# Nanobody substitutions against a Nitrososphaerota short-chain dehydrogenase/reductase

The target is a short-chain dehydrogenase/reductase (SDR) from Nitrososphaerota, possibly just one domain of it.

Target sequence: MSIEGKVAIITGASSGIGYATALALSKAGAKVAIGARRTDKLEQLENEIKKSGGEVLSQKLDVTKKTDCDAIVEQAIKKWGTVDILVNNAGLMPLSFIKSLKVDEWEQMIDVNIKGVLYCTAAVIPHLKEKNQVI

Starting nanobody, numbered sequentially along the chain: QVQLQESGGGVVGPGGSLRLACAFSGRTSSIFVIAWFRQTPGEERDFVAAIIWSNGVTSYGDFVEGRFTITRDNAKNTVNLQMNFLKPEDTADYYCAALVSLGGGIFLDYWGQGTQVTVSS

The two are predicted to dock like this:
């Protein structure tokens, strides 16, 4: 599948391999919607993509909030008319022992790693079915 | 699963060159992106370079300034980082990472153990 001209949404884009993936997709000619909780790092990535001539939009995105997942999809559709690729890269792996009884960290892991993936996937599926494409 | 192993680190003088390799094995057919990062003690990992496996498109961190080149070797299941004009500031642990597609928009990142690069006179 050609990447040139495709519209991609990347979650977890402010650091790690999500950051690298956004830059690489943009360099390959994709239009990228980048989402992350940390807006300062996200703004930095957006500026870097723009400096290289890429098309980008950024959106604060907490994948555990379905409304945030819906919003970034809506913004991509508003700006570019489609969504072709979804990179679900947001992840959370807090290190704690069961004896510390940090149930809120366990719940955050489920929310981010399972619900967040489901929420963003659910938001794009109607548009991907129309295009019949998932990377 | 996918396993990553870095090699090629070592000690070099300023202005010298090193070639790092990231060998990957296991279920490699779903690799989407391979990237290099570097880390000094007490710091976050910095993005160095990335390559899209299917089409070879590359990107680089700003500090690279044209000195490093990421390439792929499909026959050997490796990605290489050619590092030229090395500076003392390039001293770090270098890690490769892979973003692997599991389908349905789900991706899983895999990381290597790292290889040390030391630039000293």
């Amino acid at each position: 599948m050609s990447i040139e001209g495709k519209v991609a949404i990347i979650t977890g884009a402010s650091s790690g391999i999500g950051y690298a993936t956004a830059l690489a997709l943009s360099k390959a000619g994709a239009k990228v919607a980048i989402g992350a909780r940390r807006t300062d790092k996200l703004e930095q990535l957006e500026n870097e993509i723009k400096k290289s001539g890429g098309e980008v939009l950024s959106q604060k995105l907490d994948v555990t909030k379905k409304t945030d997942c819906d919003a970034i999809v809506e913004q991509a559709i508003k700006k570019w008319g489609t969504v072709d690729i979804l990179v679900n890269n947001a992840g959370l792996m807090p290190l704690s022992f069961i004896k510390s009884l940090k149930v809120d960290e366990w719940e955050q892991m489920i929310d981010v790693n399972i619900k967040g993936v489901l929420y963003c996937t659910a938001a794009v599926i109607p548009h991907l079915k129309e295009k019949n494409q998932v990377i | 699963q996918v396993q990553l192993q870095e090699s090629g680190g070592g000690v070099v003088g300023p202005g010298g060159s090193l070639r790092l390799a990231c060998a990957f094995s296991g279920r490699t057919s779903s690799i989407f992106v391979i990237a290099w990062f570097r880390q000094t003690p007490g710091e976050e990992r910095d993005f160095v370079a990335a390559i899209i496996w299917s089409n070879g498109v590359t990107s680089y961190g700003d500090f690279v300034e044209g000195r490093f080149t990421i390439t792929r070797d499909n026959a050997k299941n490796t990605v290489n980082l050619q590092m030229n004009f090395l500076k003392p500031e390039d001293t770090a642990d270098y890690y490769c990472a892979a973003l692997v597609s599991l389908g349905g928009g789900i991706f899983l990142d895999y990381w290597g153990q790292g290889t040390q690069v030391t630039v000293s006179s």

All structures and outcomes here are computed, and none comes from an experiment.

## Step 1: Ser101Ala and Asp109Pro

In the binder's CDR3, Ser101 grazes target Ile135 and Asp109 rests against target Ile17. Replacing both is predicted to be helpful, giving a new incumbent.

Ala101 has no lasting contact, while Pro109 meets target Asn89. Binder Phe32 and Phe107 gain target Ile85 and binder Ile106 gains target Leu128, though contacts with target Ile3 and Val87 lapse. Proline may stiffen the loop while removing a charge from beside a hydrophobic residue, but its share of the gain is not isolated.

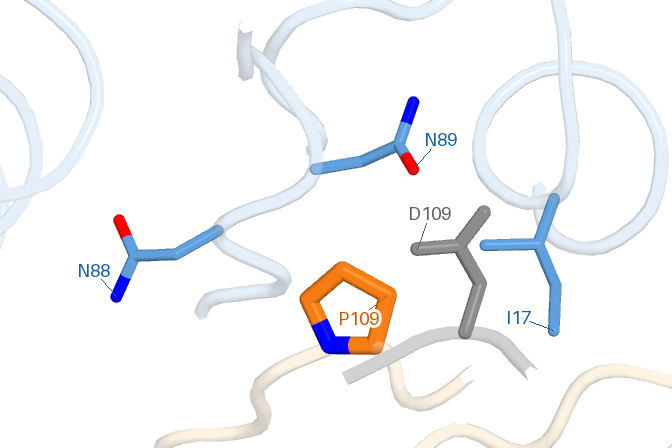
Asp109Pro near target Ile17, Asn88 and Asn89, with the old side chain gray, the new one orange and target residues blue. Dashes in these pictures mark polar contacts in a single prediction; the text goes by what most predictions agree on, which may be fewer bonds.

## Step 2: Ala50Asn and Gly104Val

Ala50 in CDR2 sits at the edge of target Ala20, and Gly104 in CDR3 brushes target Leu128. The pair is predicted to be harmful and is dropped.

Asn50 hydrogen-bonds to the backbone of target Ala20 and Val104 reaches target Asn132, but binder Ile106 loses target Thr121. The new contacts may come at the price of shifting CDR3.

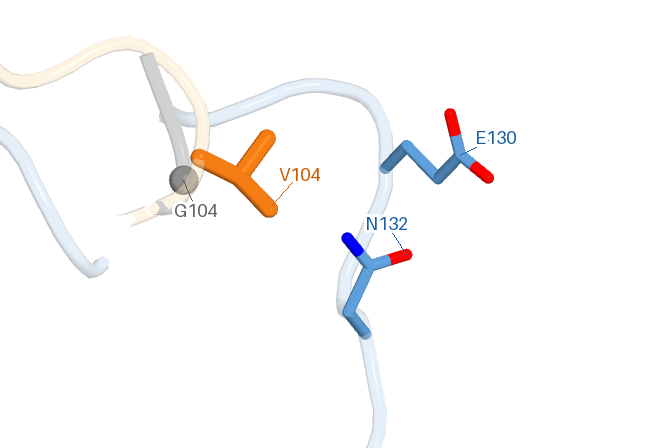
Gly104Val beside target Glu130 and Asn132.

## Step 3: Ser54Pro and Leu108Asn

Ser54 in CDR2 skims target Met1, while Leu108 in CDR3 lies against target Asn88 and Val117. These substitutions are predicted to be severely damaging, so the incumbent stands.

Pro54 stays marginal. Asn108 hydrogen-bonds to target Asn88 but gives up Val117, and binder Phe32 loses target Ile85. A polar bond probably compensates poorly for lost hydrophobic contact, although proline could also strain CDR2.

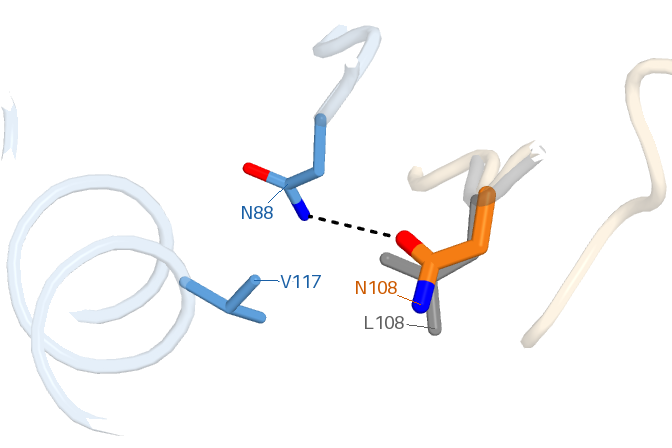
Leu108Asn with target Asn88 and Val117.

## Step 4: Ile52Val and Pro109Ala

Ile52 in CDR2 covers Ala24 and Leu25 on a target helix, and Pro109 touches target Asn89. Shrinking both is predicted to be very harmful, and neither change is kept.

The binder no longer has a reliable modelled position. Reduced helix coverage or a looser CDR3 could be responsible.

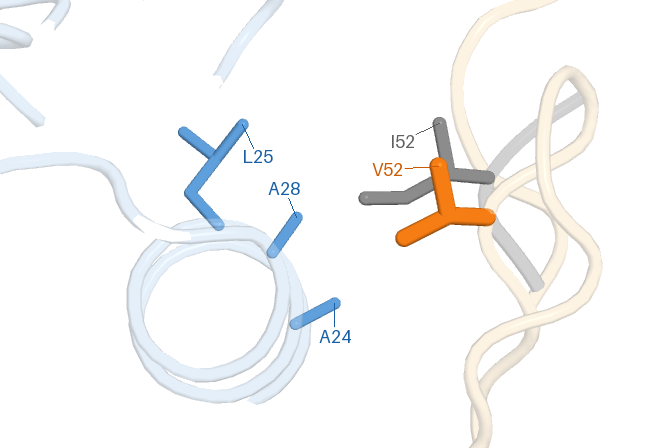
Ile52Val by target Ala24, Leu25 and Ala28.

## Step 5: Val57Thr and Gly104Val

Val57 in CDR2 leans on target Lys27 and Ala28, and Gly104 is just within reach of target Leu128. This combination is predicted to be advantageous and becomes the incumbent.

Thr57 keeps both contacts, and Val104 only grazes target Leu128, so the contacts do not explain the gain. Binder Ile106 again loses target Thr121, which makes that loss an unconvincing explanation for step 2.

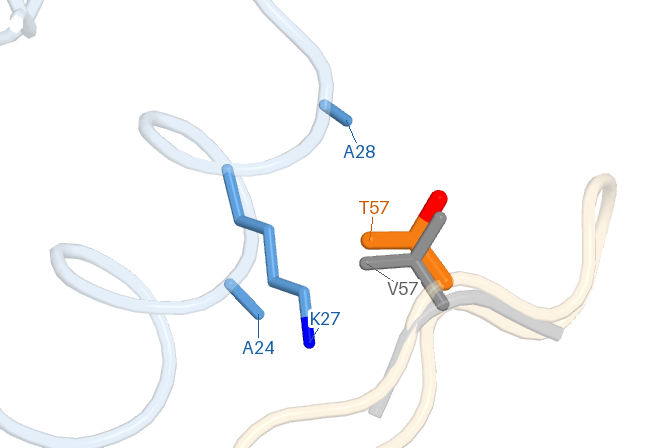
Val57Thr alongside target Ala24, Lys27 and Ala28.

## Step 6: Phe107Asp and Pro109Leu

Phe107 in CDR3 rests on target Ile85 and makes backbone-to-backbone hydrogen bonds with target Leu86 and Asn88. Pro109 adjoins target Asn89. The double substitution is predicted to be highly damaging and is discarded.

No dependable binding arrangement emerges. Aspartate would put a charge against a hydrophobic strand, plausibly upsetting the backbone pairing, and leucine lacks proline's restraint.

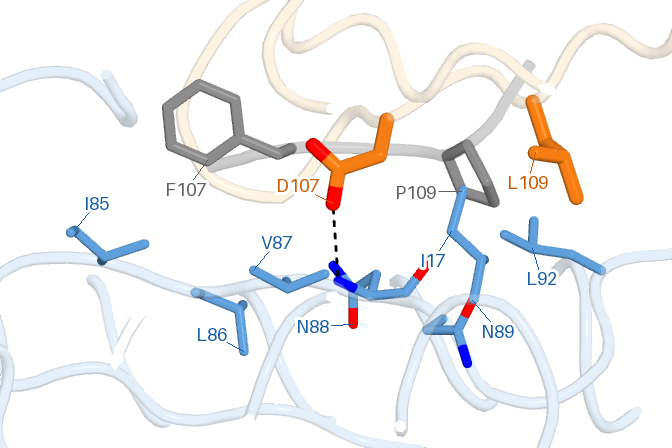
Phe107Asp and Pro109Leu near target Ile17, Ile85, Leu86, Val87, Asn88 and Asn89.

## Step 7: Leu108Ile and Pro109Gly

Leu108 spans target Asn88 and Val117, next to the contact between Pro109 and target Asn89. Changing these neighbors is predicted to be strongly harmful, and the incumbent remains.

Ile108 merely brushes target Asn88, and Gly109 skims target Ile17 and Asn88. Branching closer to the backbone, combined with glycine's flexibility, probably loosens this stretch.

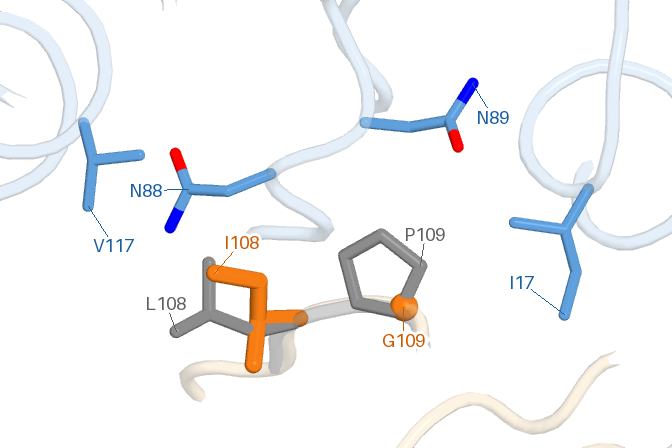
Leu108Ile and Pro109Gly among target Ile17, Asn88, Asn89 and Val117.

## Step 8: Ala98Asp and Phe107Trp

Ala98, at the start of CDR3, lightly touches target Ile17. Phe107 holds target Ile85 and pairs with the backbone of target Leu86 and Asn88. Together the substitutions are predicted to be severely damaging, and both are rejected.

The binder's placement becomes uncertain. A charge near target Ile17 or an oversized ring at the strand could each account for this.

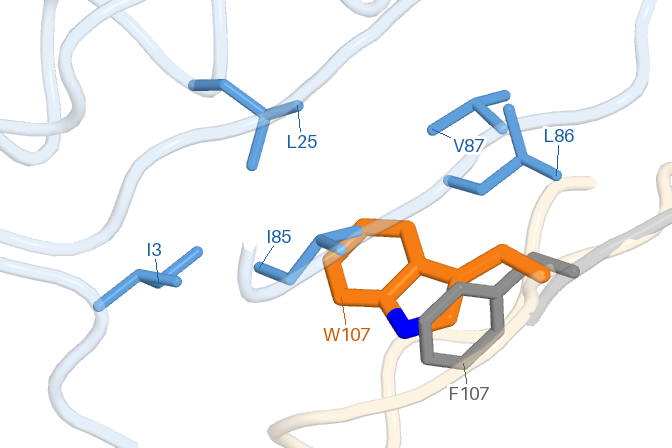
Phe107Trp with target Ile3, Leu25, Ile85, Leu86 and Val87.

## Step 9: Gly103Leu and Ile106Val

In CDR3, Gly103 has no persistent partner, whereas Ile106 contacts target Leu86 and Leu128. The result is predicted to be helpful, and both substitutions enter the incumbent.

Leu103 also lacks a steady contact. Val106 keeps target Leu86 but releases Leu128, and binder Val104 gains target Gln133. The loop may settle more favorably, though the contacts alone say little about why.

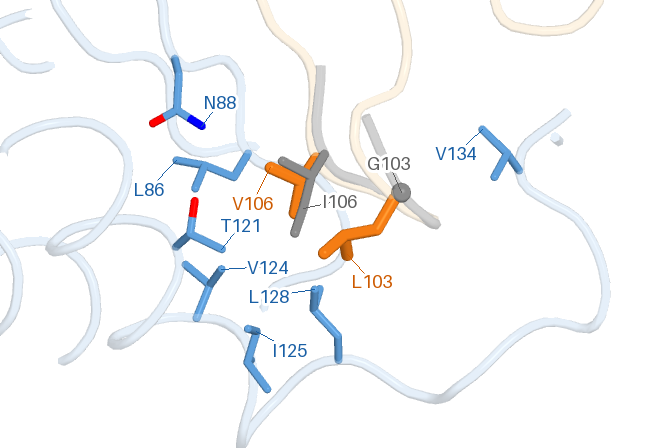
Ile106Val and Gly103Leu near target Leu86, Thr121, Val124 and Leu128.

## Step 10: Thr57Val and Ala101Tyr

Thr57 lies against target Lys27 and Ala28, and Ala101 has no regular target contact. This pairing is predicted to be very harmful and is not carried forward.

Val57 makes the same contacts, and Tyr101 finds no stable partner. The interface offers no explanation, although a bulky ring might disturb the shape of CDR3.

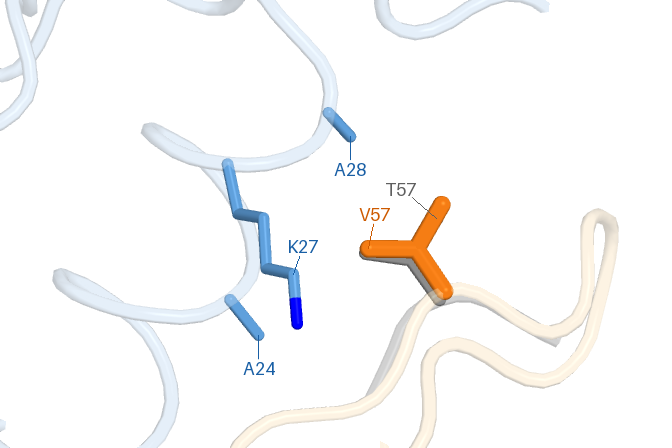
Thr57Val next to target Ala24, Lys27 and Ala28.

## Step 11: Phe32Val and Ala97Trp

Phe32 in CDR1 sits among target Met1, Ile3, Leu25 and Ile85, while Ala97 at the base of CDR3 grazes target Ile17. Substituting both is predicted to be highly damaging, leaving the incumbent in place.

The complex has no trustworthy modelled arrangement. Valine may be too short for its hydrophobic patch, or tryptophan too large for the loop's base.

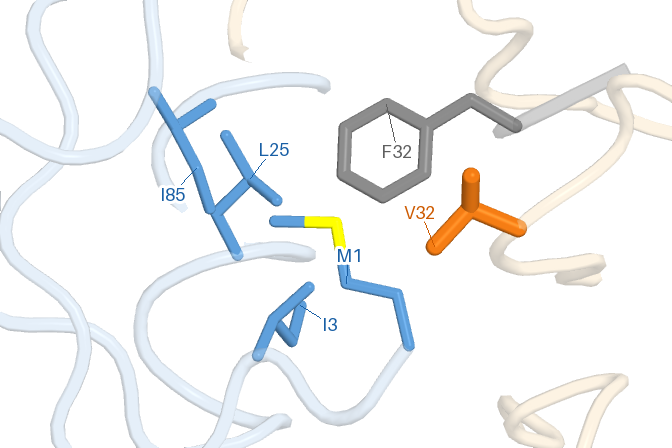
Phe32Val facing target Met1, Ile3, Leu25 and Ile85.

## Step 12: Val104Ala and Pro109Asp

Val104 touches target Gln133, and Pro109 touches target Asn89. The change is predicted to be harmful and is set aside.

Ala104 makes only glancing contacts with target Leu128, Asn132 and Ile135. Asp109 returns to target Ile17, and binder Leu108 loses target Val117. That loss fits the idea that proline positions its neighbor, though the smaller residue at 104 may contribute.

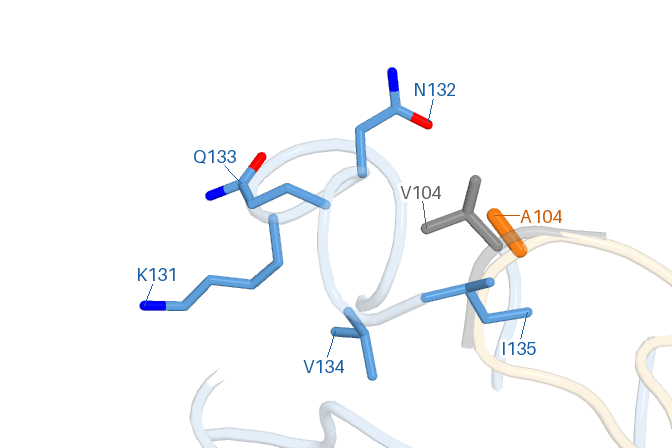
Val104Ala beside target Lys131, Asn132, Gln133 and Ile135.

## Step 13: Thr58Gly and Pro109Gly

The backbone of Thr58 in CDR2 hydrogen-bonds to target Lys27, and Pro109 meets target Asn89. Two glycines here are predicted to be severely damaging, so the incumbent is unchanged.

Gly58 loses the hydrogen bond, and Gly109 only skims target Asn88. Binder Ser59, Val104 and Leu108 lose target Ala24, Gln133 and Asn88, respectively. Added flexibility probably weakens both loops' hold.

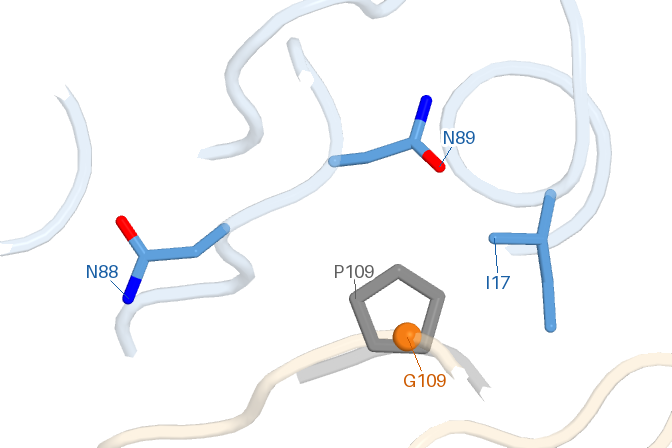
Pro109Gly near target Ile17, Asn88 and Asn89.

## Step 14: Phe32Leu and Ala50Asn

Phe32 contacts target Met1, Ile3, Leu25 and Ile85, and Ala50 brushes target Ala20. These substitutions are predicted to be advantageous, and the incumbent takes both.

Leu32 retains only target Leu25, while Asn50 hydrogen-bonds to the backbone of target Ala20. Binder Ser54 gains a bond to the backbone of target Met1, and binder Val106 gains target Thr121. Binder Phe47 loses target Tyr19 and Leu23, and binder Ala35 loses target Ile17.

Asn50 made the same bond in the unfavorable step 2, so its value seems to depend on context. The smaller Leu32 may let the binder reseat.

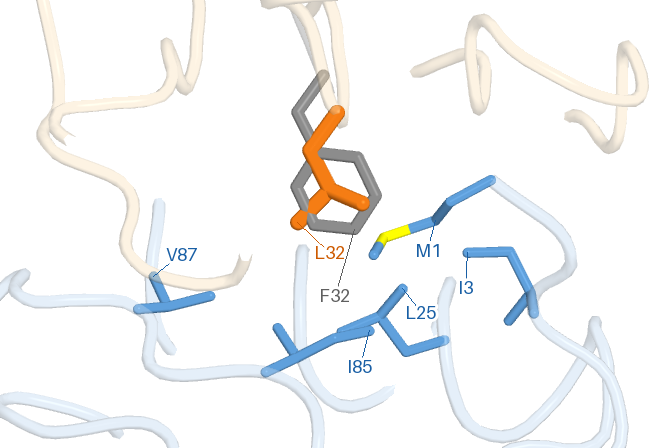
Phe32Leu with target Met1, Ile3, Leu25, Ile85 and Val87.

## Step 15: Asn50Ala and Asn55Lys

In CDR2, Asn50 bonds to the backbone of target Ala20, and Asn55 lightly touches target Ile3 and Ala28. Replacing the two asparagines is predicted to be strongly harmful, and the incumbent keeps them.

Ala50 cannot form the side-chain bond, and Lys55 lies against target Ile3. Binder Val33 and Ala35 gain target Thr21 and Ile17, respectively. The lost bond or the new charge beside a hydrophobic residue may outweigh those gains.

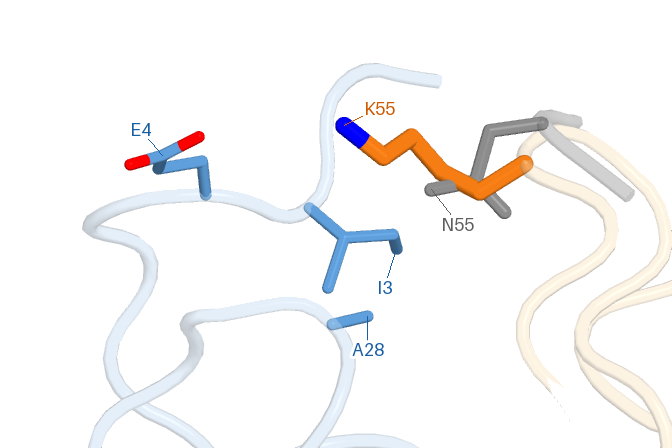
Asn55Lys by target Ile3, Glu4 and Ala28.

## Step 16: Ser59Phe and Val104Gln

Ser59 in CDR2 grazes target Ala24 and Lys27, while Val104 rests on target Gln133 and Ile135. The pair is predicted to be tolerated, with about the same outcome as the incumbent, which stays.

Phe59 covers target Leu23 and Ala24, and Gln104 keeps only target Gln133. Both sites may be permissive, or a gain at one may offset a loss at the other.

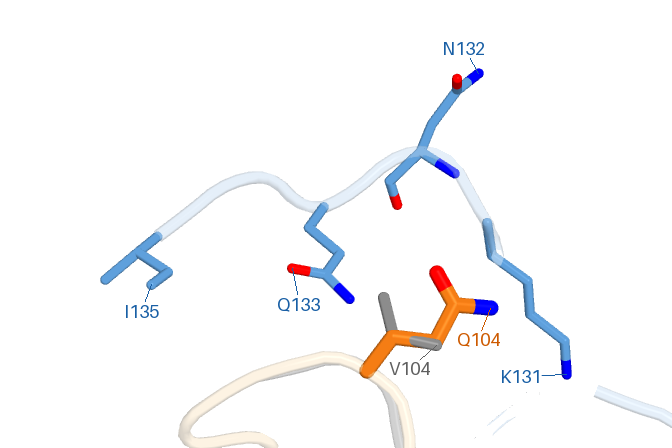
Val104Gln near target Lys131, Asn132, Gln133 and Ile135.

## Step 17: Gly105Leu and Leu108His

Gly105 in CDR3 pairs backbone to backbone with target Leu86, and Leu108 contacts target Asn88 and Val117. This variant is predicted to be damaging and is not adopted.

Leu105 keeps the bond and adds target Met1 and Asp84, while His108 keeps both partners. Binder Phe107 gains target Val87, but binder Ile52 loses target Ile3 and binder Val106 loses target Thr121. Bulk at 105 may displace the binder, and histidine may suit target Val117 less well than leucine.

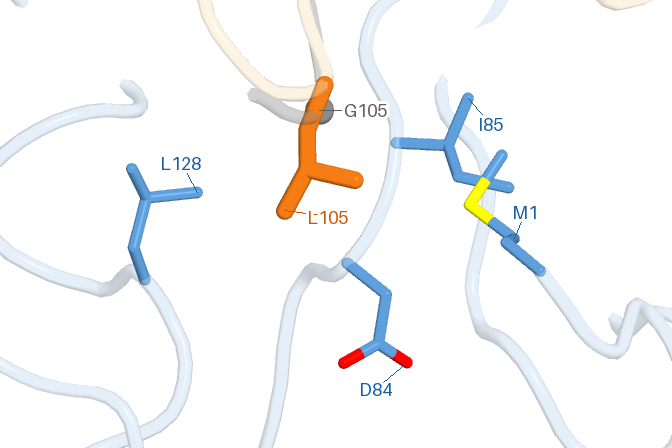
Gly105Leu among target Met1, Asp84, Ile85 and Leu128.

## Step 18: Thr57Val and Leu102Ile

Thr57 sits against target Lys27 and Ala28, and Leu102 in CDR3 brushes target Ile135. The substitutions are predicted to be harmless but bring no clear gain, so the incumbent is retained.

Both positions keep their contacts. Valine's acceptability here points to Tyr101 as the likelier problem in step 10, although the surrounding design differs.

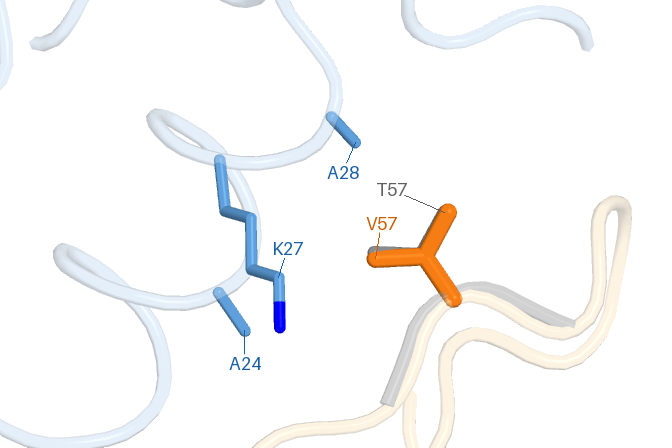
Thr57Val against target Ala24, Lys27 and Ala28.

## The final design

The best design is the incumbent from step 14, carrying Phe32Leu, Ala50Asn, Val57Thr, Ser101Ala, Gly103Leu, Gly104Val, Ile106Val and Asp109Pro. It is predicted to be far better than the start, and its interface is modelled with confidence.

Final sequence: QVQLQESGGGVVGPGGSLRLACAFSGRTSSILVIAWFRQTPGEERDFVANIIWSNGTTSYGDFVEGRFTITRDNAKNTVNLQMNFLKPEDTADYYCAALVALLVGVFLPYWGQGTQVTVSS

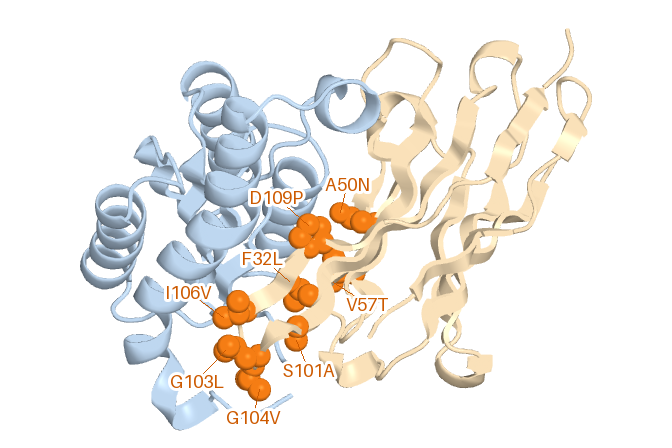
The whole final complex, with the target pale blue, the binder pale orange and side chains that differ from the start as orange spheres.

## What this target wants from a binder

The predictions favor a CDR3 that pairs with the target's strand, through backbone bonds from binder Gly105 and Phe107 to target Leu86 and Asn88. Hydrophobic side chains flank that pairing: Val106 against target Leu86 and Thr121, Phe107 against target Met1 and Ile85, and Leu108 against target Asn88 and Val117. Proline is favored at binder position 109, perhaps for its rigidity, since it is not among the final design's main contacts. Every pair that removes it fares worse.

Along the target helix, the predictions favor nonpolar cover. Binder Phe37, Ala97, Leu99 and Trp111 surround target Ile17, Phe47 meets target Ala20, and Leu32 and Ile52 meet target Leu25. The polar anchors are Asn50 and Ser54, bonded to the backbone of target Ala20 and Met1, and the Thr58 backbone, bonded to target Lys27. Binder positions 57, 59, 102 and 104 appear to allow some variation.

The predictions disfavor aspartate at binder position 98 or 107, lysine at 55, large rings at 97 or 101, tryptophan at 107, bulk at 105 and glycine at 58 or 109. They also disfavor valine at 32 or 52, proline at 54 and the replacements tried for Leu108. Each of these cautions comes from paired substitutions, so individual blame remains an inference.